# Nanobody designs against an IS150 InsJ-like helix-turn-helix protein

The binder covers the strand and loop near the target's N terminus, together with neighbouring helical surface. The target is the insertion element IS150 protein InsJ-like helix-turn-helix domain-containing protein from Bacteroidota, and the binder is a 126-residue nanobody. All structures and outcomes here are model predictions, plausible but untested by experiment.

Target sequence: MCLIINNMTFSLTDTERINIISLHRTCKEKKSADKLKAILLLDKGFSCSEVAEMLLLDDDTIRTYRNQYLNYGSENLITNNNKGTSPKLTI

Starting nanobody: QVQLVESGGGPVEAGGSLRLSCAASGRTSSIRAMAWFRQAPGKEREFLSVLIRARDSASIADSVKGRFTMSRDPAKITVYLQMNGLKPEDTAVYYCAAGEVTIDDGGQLVLSSVDWGQGTQVTVSS

In silico complex, binder last:
């Protein structure tokens, strides 16, 4: 059962955007860099299929990265290499 | 598996204020977001606000923006809904919900795997 919890599309706050850009600049792993790029491109308004085409990934991968970010934030995104198979406990 | 208990409802005069609380227990590690909804008699449940655990700020529905604010206790899995400037139209049962966040086919943020509280009645007299 799914509930609409607001009338908003995916977007980042200014603080979130700055943090993700900073993480991307220090990121050395290709997969983590792709995740961070995907979040920034979605924030610019590109669809998951458009981002997938840009990053040479598939739609499902982009949706997974988006959902990881929504539920667990940016730090969990770059440290969680299990790609959303298990939620990581963060508090 | 997650239990949600709302409190803080009751009768209040128009123009007054109430603060609702929702305390979570059980398997709280599965909670990624908590939200407030309300339901007036004969109407569908209406989204009011959501706080996503991975983010610092709450989203508030336009219909109550400026009057209602949502916050959380950083030490507990507890969220609050501060309601100011209450109107008779705000009379409803107020529900807390908890679950995971995703996006539906239309690009809308949705809460999934939802657990609900039992609700708390708010009655605003004119």
């Amino acid at each position: 059962m799914c509930l609409i919890i607001n009338n908003m599309t995916f977007s980042l706050t200014d603080t979130e955007r700055i943090n993700i850009i900073s993480l991307h600049r220090t990121c050395k792993e290709k997969k983590s860099a792709d995740k961070l790029k995907a979040i920034l491109l979605l924030d610019k308004g590109f669809s998951c299929s458009e981002v997938a085409e840009m990053l040479l990934l598939d739609d499902d991968t982009i949706r997974t990265y988006r959902n990881q970010y929504l539920n667990y934030g940016s730090e969990n995104l770059i440290t969680n290499n299990n790609k959303g198979t298990s939620p990581k406990l963060t508090i | 598996q997650v239990q949600l208990v709302e409190s803080g409802g009751g009768p209040v005069e128009a123009g007054g204020s109430l603060r609702l609380s929702c305390a979570a227990s059980g398997r709280t590690s599965s909670i990624r977001a908590m939200a407030w909804f309300r339901q007036a008699p004969g109407k569908e449940r209406e989204f009011l606000s959501v706080l996503i655990r991975a983010r610092d700020s709450a989203s508030i529905a336009d219909s109550v923006k400026g009057r209602f604010t949502m916050s959380r206790d950083p030490a507990k899995i507890t969220v609050y809904l501060q309601m100011n400037g209450l109107k008779p139209e705000d009379t409803a049962v107020y529900y807390c919900a908890a679950g995971e966040v995703t996006i539906d086919d239309g690009g809308q943020l949705v809460l999934s795997s939802v657990d609900w509280g039992q609700g708390t009645q708010v009655t605003v007299s004119s």

Numbering runs sequentially along each chain, not by an antibody scheme. Every replacement is in the binder, and each design is made from and compared with the baseline, the best design so far.

Design 1. Asp56Pro replaces a CDR2 residue that has no lasting contact with the target. The design scores below the baseline, and the model cannot place it reliably. No lost contact explains this, though proline's rigid backbone could distort the loop beside binder Arg55, which forms a salt bridge with target Glu16.

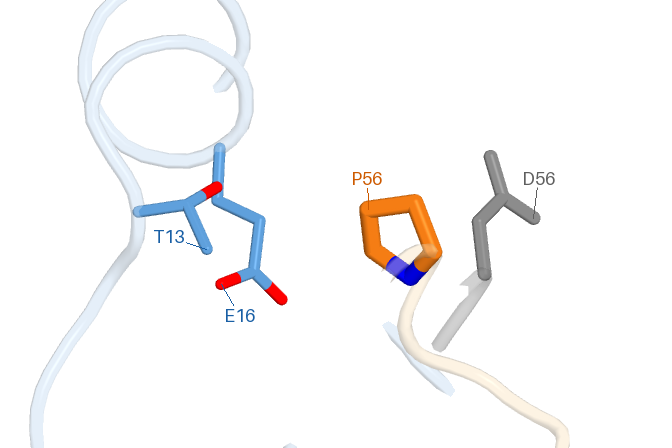
Asp56Pro near target Thr13 and Glu16, with the old side chain gray, the new one orange and target residues blue. Only one of the repeated predictions is pictured each time, with dashes for its possible hydrogen bonds; the text goes by what most predictions agree on, which may be fewer bonds.

Design 2. Gly107Trp puts a large ring system in CDR3, where the glycine grazes target Met8 and Thr9. It is predicted to be harmful. No dependable binding arrangement emerges, perhaps because tryptophan is too bulky to sit so near the target's loop.

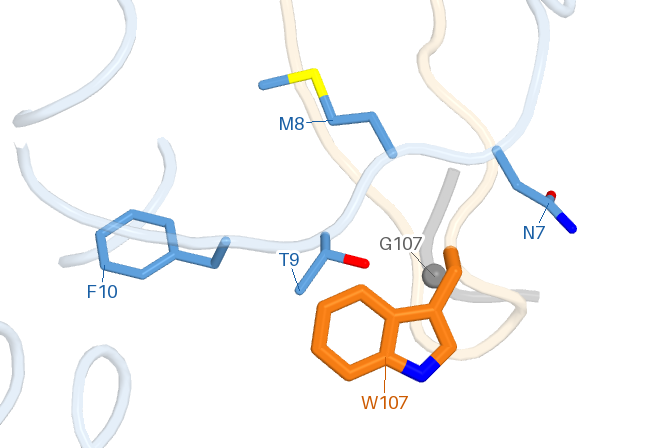
Gly107Trp with target Asn7, Met8, Thr9 and Phe10.

Design 3. Leu109Tyr + Val110Ile alters the CDR3 stretch that runs along the target's strand. Leu109 shares a backbone hydrogen bond with target Ile5 and rests against Ile5 and Leu70, while Val110 touches target Cys2, Leu3 and Ile4. The pair is predicted to be harmless but no improvement, so the baseline stands. Tyr109 keeps the leucine's contacts and adds target Met8, whereas Ile110 retains only Cys2, and binder Thr102 loses its hydrogen bond to target Asn67. These changes may roughly cancel.

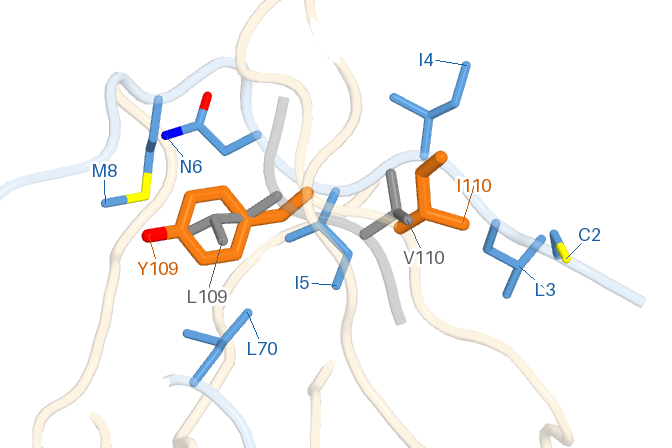
Leu109Tyr + Val110Ile with target Cys2 through Asn6, Met8 and Leu70.

Design 4. Val101Ser + Gly107Lys + Leu109Tyr changes three CDR3 positions. Val101 lies against target Leu70 and hydrogen-bonds through the backbone to Asn71, Gly107 skims target Met8 and Thr9, and Leu109 pairs with target Ile5. The result is a predicted loss, with the binder's placement uncertain. Tyr109 is tolerated in design 3, which casts more suspicion on the serine or lysine without isolating either.

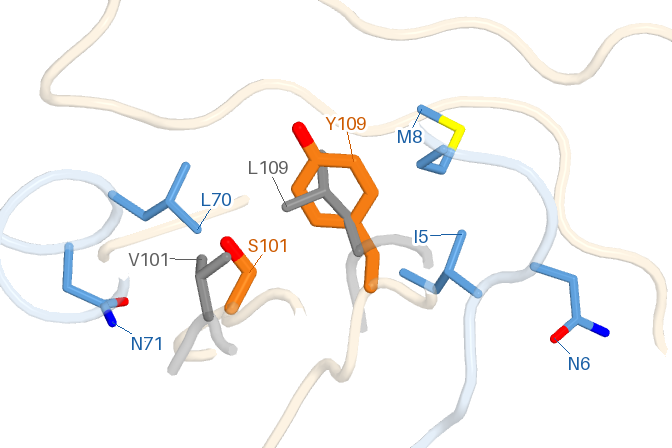
Leu109Tyr and Val101Ser with target Ile5, Asn6, Met8, Leu70 and Asn71.

Design 5. Ile52Lys + Asp104Ala replaces a CDR2 residue lightly touching target Leu70 and a CDR3 residue lightly touching target Ile4. This is predicted to destabilize the complex, and no trustworthy structure results. A charged lysine may be a poor neighbour for hydrophobic Leu70, although the alanine could also contribute.

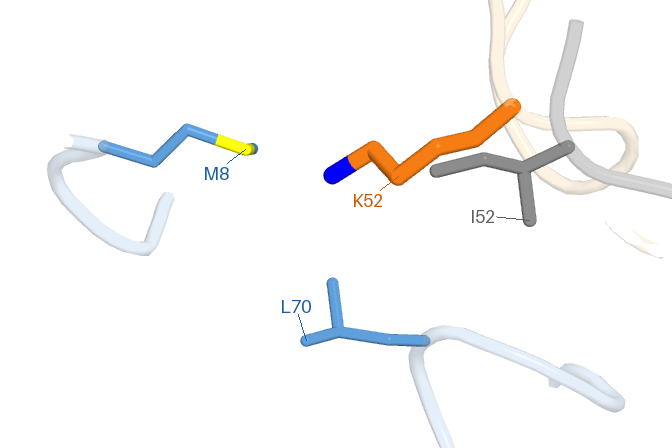
Ile52Lys with target Met8 and Leu70.

Design 6. Arg32Tyr + Arg55Tyr removes two arginines. Arg32, in CDR1, leans on target Asn71 and Tyr72, and Arg55 makes the Glu16 salt bridge and a hydrogen bond to the backbone of target Ser11. The design scores below the baseline and has no well-defined position on the target. Tyrosine cannot form that salt bridge, a plausible cause, though position 32 changes too.

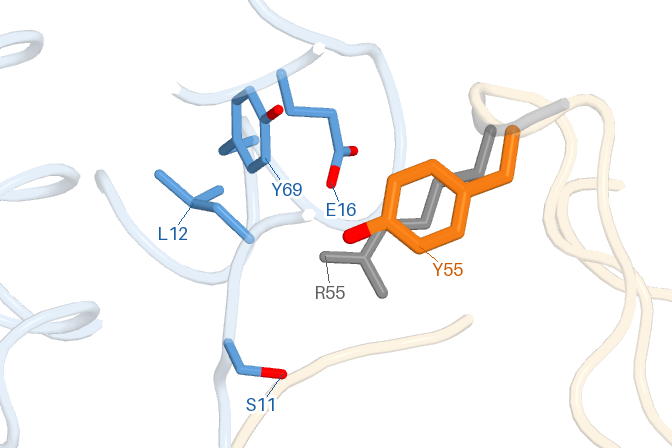
Arg55Tyr laid onto the baseline's pose, with target Ser11, Leu12, Glu16 and Tyr69.

Design 7. Arg32Tyr + Val101Met + Ile103Trp reshapes the face that meets the target's helix. Arg32 touches target Asn71 and Tyr72, Val101 touches Leu70 and Asn71, and Ile103 sits against Phe10, Arg66 and Leu70. The combination is predicted to be harmful. The model finds no convincing fit, possibly because the new side chains crowd this surface.

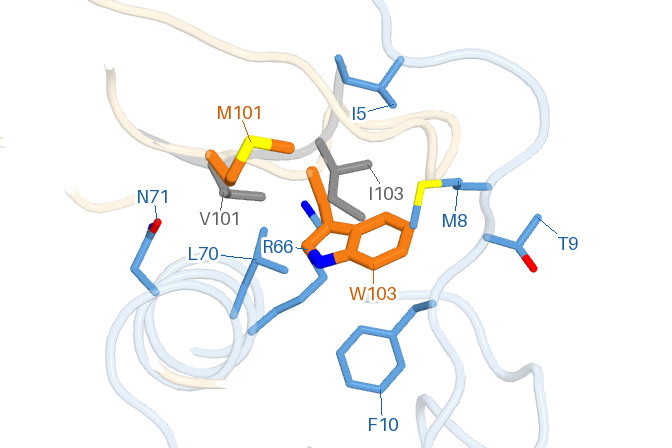
Ile103Trp and Val101Met with target Phe10, Arg66, Leu70 and Asn71.

Design 8. Ser59His + Ile103Trp enlarges a CDR2 serine that brushes target Asn6 and Met8, along with the isoleucine facing target Phe10, Arg66 and Leu70. A predicted loss follows, with no reliable placement. Trp103 is shared with design 7, so it may fit badly here, but it is never tested alone.

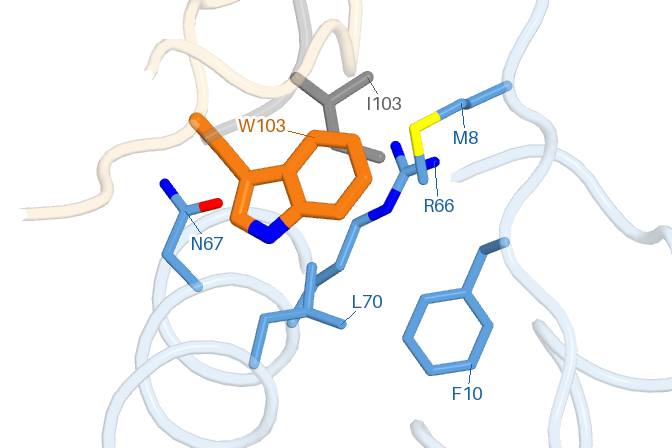
Ile103Trp with target Met8, Phe10, Arg66, Asn67 and Leu70.

Design 9. Val101Asn + Thr102Val + Asp104Phe rewrites part of CDR3. Val101 contacts target Leu70 and Asn71, Thr102 hydrogen-bonds to target Asn67, and Asp104 only just reaches target Ile4. The set is predicted to stabilize the complex greatly and becomes the baseline. Phe104 nestles among target Met8, Thr9, Phe10 and Arg66, with backbone hydrogen bonds to Arg66 and Asn67. Val102 takes over the backbone hydrogen bond to target Asn71, which Asn101 now merely brushes, and binder Ile103 trades target Arg66 for Asn67. Burying an aromatic ring between the target's loop and helix is an attractive explanation, but the credit belongs to the three replacements together.

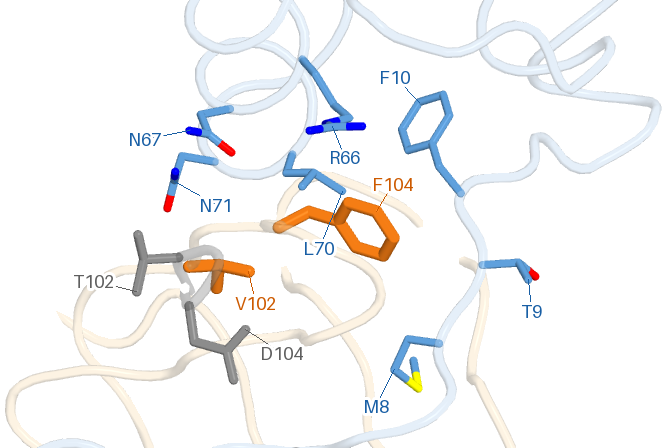
Asp104Phe and Thr102Val, with the old binder laid onto the new pose, beside target Met8, Phe10, Arg66, Asn67 and Asn71.

Design 10. Arg32Lys + Ile52Phe replaces residues that now rest on target Tyr72 and Leu70, respectively. The pair scores above the baseline and is carried forward. Lys32 reaches both Asn71 and Tyr72, and Phe52 keeps the Leu70 contact, while binder Phe37 picks up target Ile5 as binder Val50 releases it. The ring may cover Leu70 better, or the lysine may fit the helix end better.

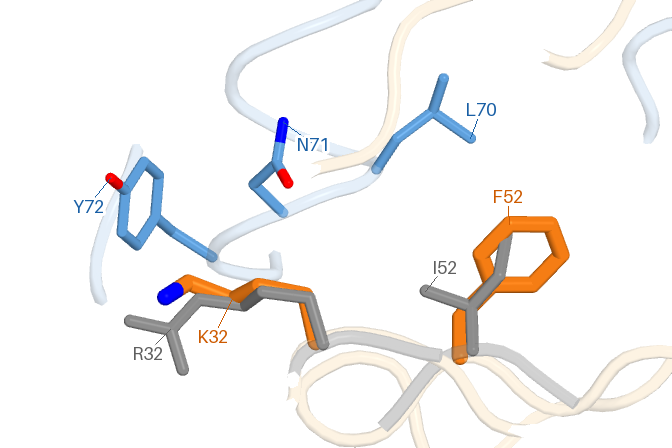
Arg32Lys + Ile52Phe with target Leu70, Asn71 and Tyr72.

Design 11. Ser57Thr + Leu111Ala changes a CDR2 serine hydrogen-bonded to target Glu16 and a CDR3 leucine that meets target Leu3 through both backbone and side chain. The predicted loss is large, and the binding arrangement becomes uncertain. Alanine probably leaves Leu3 less well covered, although threonine's extra methyl group could also disturb the Glu16 contact.

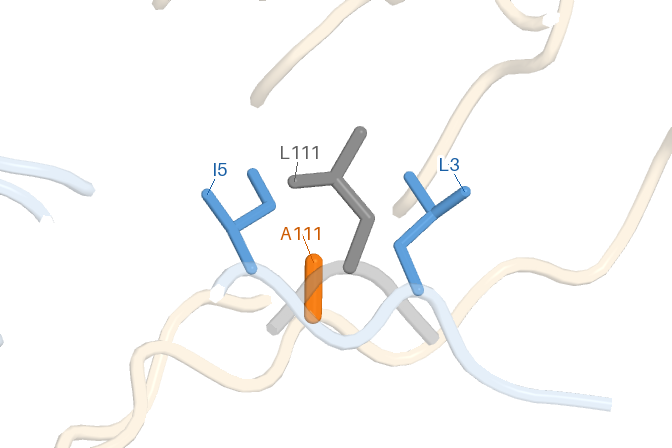
Leu111Ala with target Leu3 and Ile5.

Design 12. Ala54Tyr + Asn101Ile + Val114Met spans CDR2 and CDR3. Ala54 touches target Tyr72, Asn101 grazes target Asn71, and Val114 lies against target Leu3 with a backbone hydrogen bond to Met1. This design scores far below the baseline. Tyr54 spreads over target Asn71, Tyr72 and Gly73, and binder Asp105 gains salt bridges to target Arg63 and Arg66. However, Ile101 takes the Leu70 contact and Asn71 hydrogen bond from binder Val102, and Met114 lacks the bond to Met1. CDR3 seems to slip into a less favorable alignment, despite the added contacts.

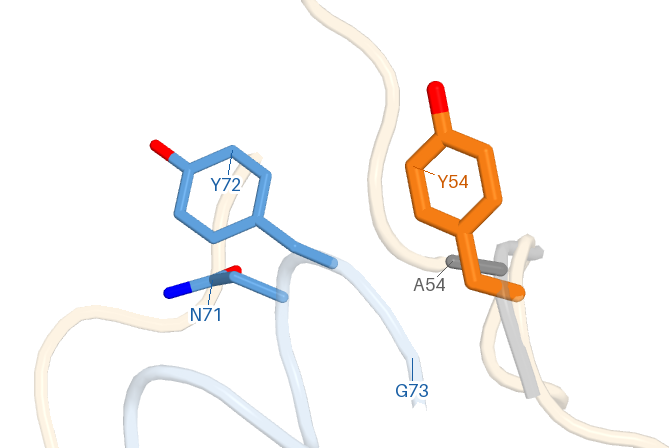
Ala54Tyr with target Asn71, Tyr72 and Gly73.

Design 13. Asp56Ser + Ser112Tyr replaces the CDR2 aspartate, still without a steady partner, and a CDR3 serine that skims target Met1 and Cys2. The pair is predicted to be harmful. Ser56 also stays clear of the target, Tyr112 settles against Cys2, and binder Asn101 gains a hydrogen bond to target Asn71. These contacts do not explain the loss.

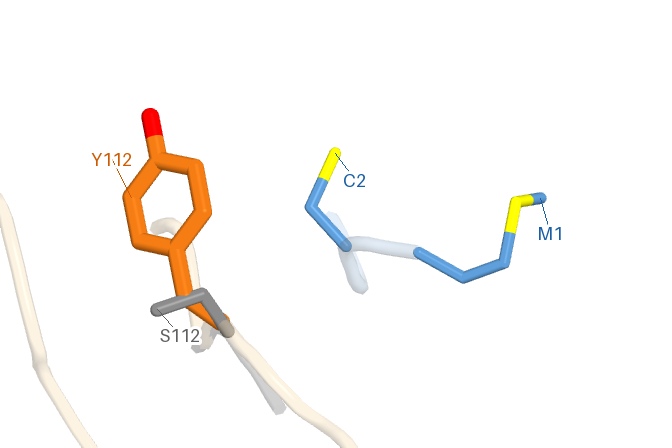
Ser112Tyr with target Met1 and Cys2.

Design 14. Phe52Tyr + Gly107Asn + Leu111Gly affects three separate contacts. Phe52 covers target Leu70, Gly107 now hydrogen-bonds backbone to backbone with target Asn7 and Met8, and Leu111 pairs with target Leu3. The set is predicted to destabilize the complex severely, and the model settles on no clear fit. As in design 11, the leucine facing Leu3 is cut back, and glycine may also loosen the strand, but the other replacements could contribute.

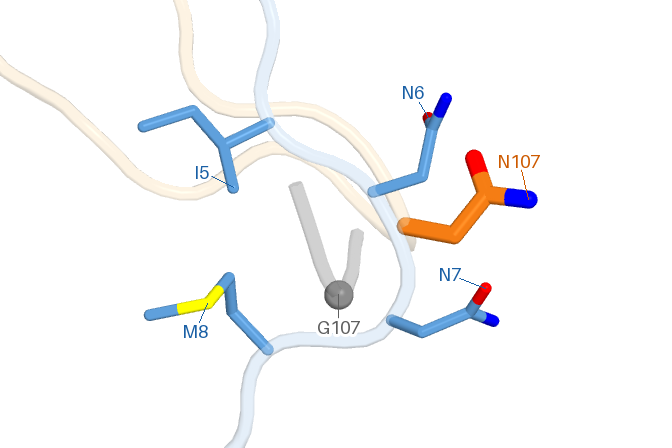
Gly107Asn laid onto the baseline's pose, with target Ile5, Asn6, Asn7 and Met8.

Design 15. Gly107Asn alone replaces the glycine whose backbone bonds to target Asn7 and Met8. It is predicted to be helpful and joins the baseline. Asn107 keeps those bonds, and binder Val102 gains contact with target Asn71. The contacts say little about why, but asparagine can adopt many glycine-like turn conformations with less flexibility and without the bulk of design 2's tryptophan. The loss in design 14 therefore probably comes from Tyr52, Gly111 or both.

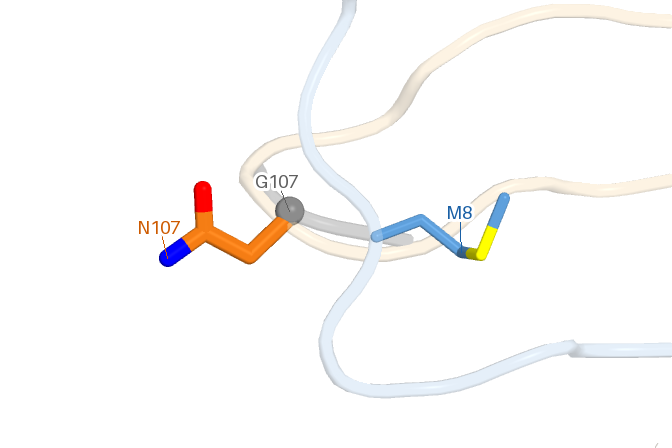
Gly107Asn with target Met8.

Design 16. Leu109Phe replaces a leucine that now lies against target Ile5 and Met8, with a backbone hydrogen bond to Ile5. It scores below the baseline. Phe109 keeps that bond and the Met8 contact, but its side chain leaves Ile5 for target Leu70. Binder Phe37, Phe47 and Phe52 lose target Ile5, Met8 and Leu70, respectively, although binder Val50 regains Ile5. The ring seems to disturb this hydrophobic cluster. Tyrosine is tolerated in design 3, before Phe52 and Phe104 are present, so the room available may depend on the neighbours.

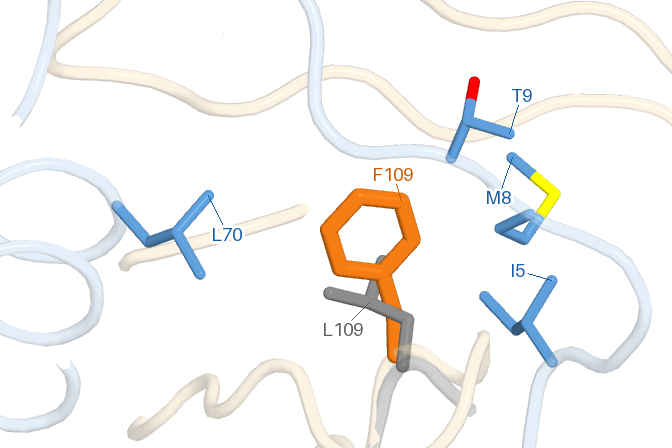
Leu109Phe with target Ile5, Met8, Thr9 and Leu70.

Design 17. Ala97Ser adds a hydroxyl at the base of CDR3, where the alanine just reaches target Leu3. The replacement is predicted to be harmless, with no real gain, and is not kept. Serine makes the same faint contact, so this position probably has room for either small residue.

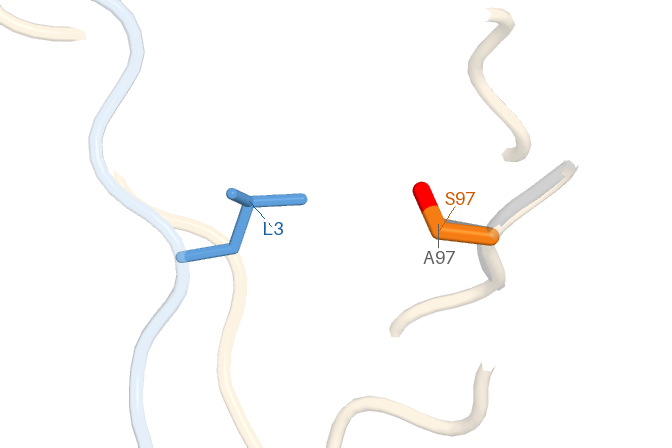
Ala97Ser with target Leu3.

Design 18. Ser59Leu + Leu109Arg + Leu111Trp changes the serine grazing target Met8 and the two leucines paired with the target's strand. Leu109 covers target Ile5 and Met8, and Leu111 covers Leu3. A large predicted loss results, with no credible placement. Arginine would bring charge into a hydrophobic cluster and tryptophan might overfill the space at Leu3, though neither effect is separated from that of Leu59.

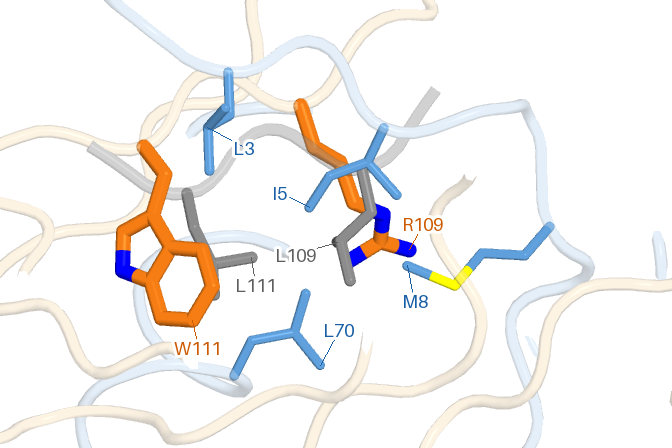
Leu109Arg and Leu111Trp with target Leu3, Ile5, Met8 and Leu70.

Design 19. Lys32Thr + Phe104Trp + Gln108Trp alters CDR1 and CDR3. Lys32 touches target Asn71 and Tyr72, Phe104 sits among target Met8, Thr9, Phe10, Arg66 and Leu70, and Gln108 contacts target Ile4 and hydrogen-bonds to Asn6. The combination is predicted to be very harmful. Trp104 keeps the phenylalanine's partners, but Thr32 loses Tyr72 and hardly reaches Asn71, while Trp108 lies against Ile4 and Asn6 without the hydrogen bond. Those missing interactions are plausible causes, though strain from the larger ring at 104 cannot be excluded.

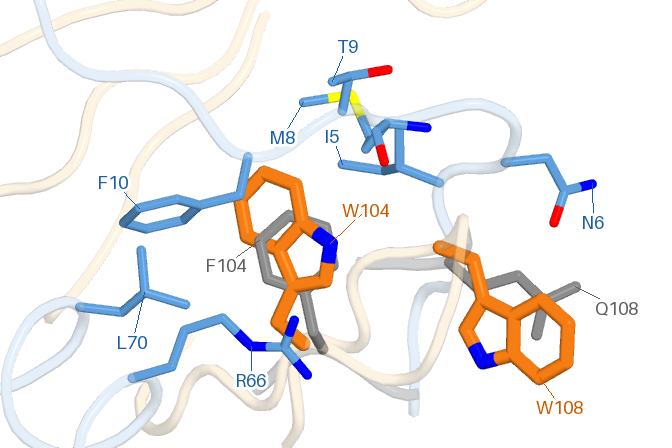
Phe104Trp and Gln108Trp with target Asn6, Met8, Phe10, Arg66 and Leu70.

The best design overall is design 15, which carries Arg32Lys + Ile52Phe + Val101Asn + Thr102Val + Asp104Phe + Gly107Asn. It scores far above the starting nanobody, and its interface is modelled with confidence.

Final nanobody: QVQLVESGGGPVEAGGSLRLSCAASGRTSSIKAMAWFRQAPGKEREFLSVLFRARDSASIADSVKGRFTMSRDPAKITVYLQMNGLKPEDTAVYYCAAGENVIFDGNQLVLSSVDWGQGTQVTVSS

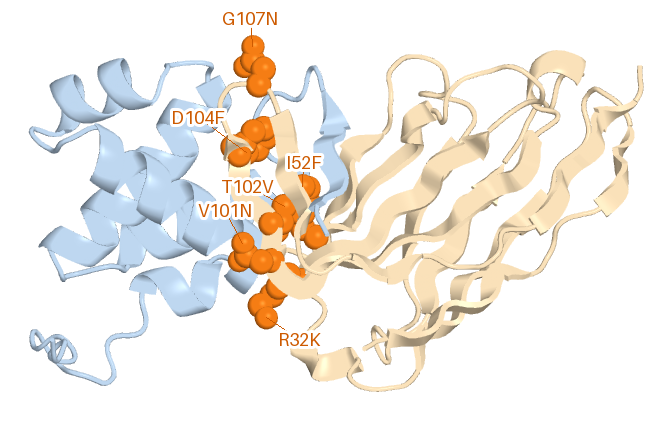
The whole final complex, with the target pale blue, the binder pale orange and side chains that differ from the start as orange spheres.

The predictions favor a binder whose CDR3 pairs with the target's N-terminal segment, using backbone hydrogen bonds from positions 107, 109, 111, 113 and 114. Along it they favor asparagine at 107, glutamine at 108 to bond with target Asn6, and leucines at 109 and 111. These leucines join framework Phe37, Phe47 and Trp116 in covering target Leu3, Ile5 and Met8.

On the helical side, the largest predicted gain comes with Asn101, Val102 and Phe104 together, placing a ring between target Phe10 and Arg66. The predictions also favor a hydrophobic residue at 52 over target Leu70, a long side chain such as lysine at 32 reaching target Tyr72, and Arg55 and Ser57 as polar partners for target Glu16.

The clearest things to avoid, each tested alone, are proline at 56, tryptophan at 107 and phenylalanine at 109. Combined replacements also argue, less directly, against charge at 52 or 109, tryptophan at 103, and shrinking or enlarging Leu111. Extra contacts are no guarantee of a predicted gain, particularly when they displace the existing backbone hydrogen bonds.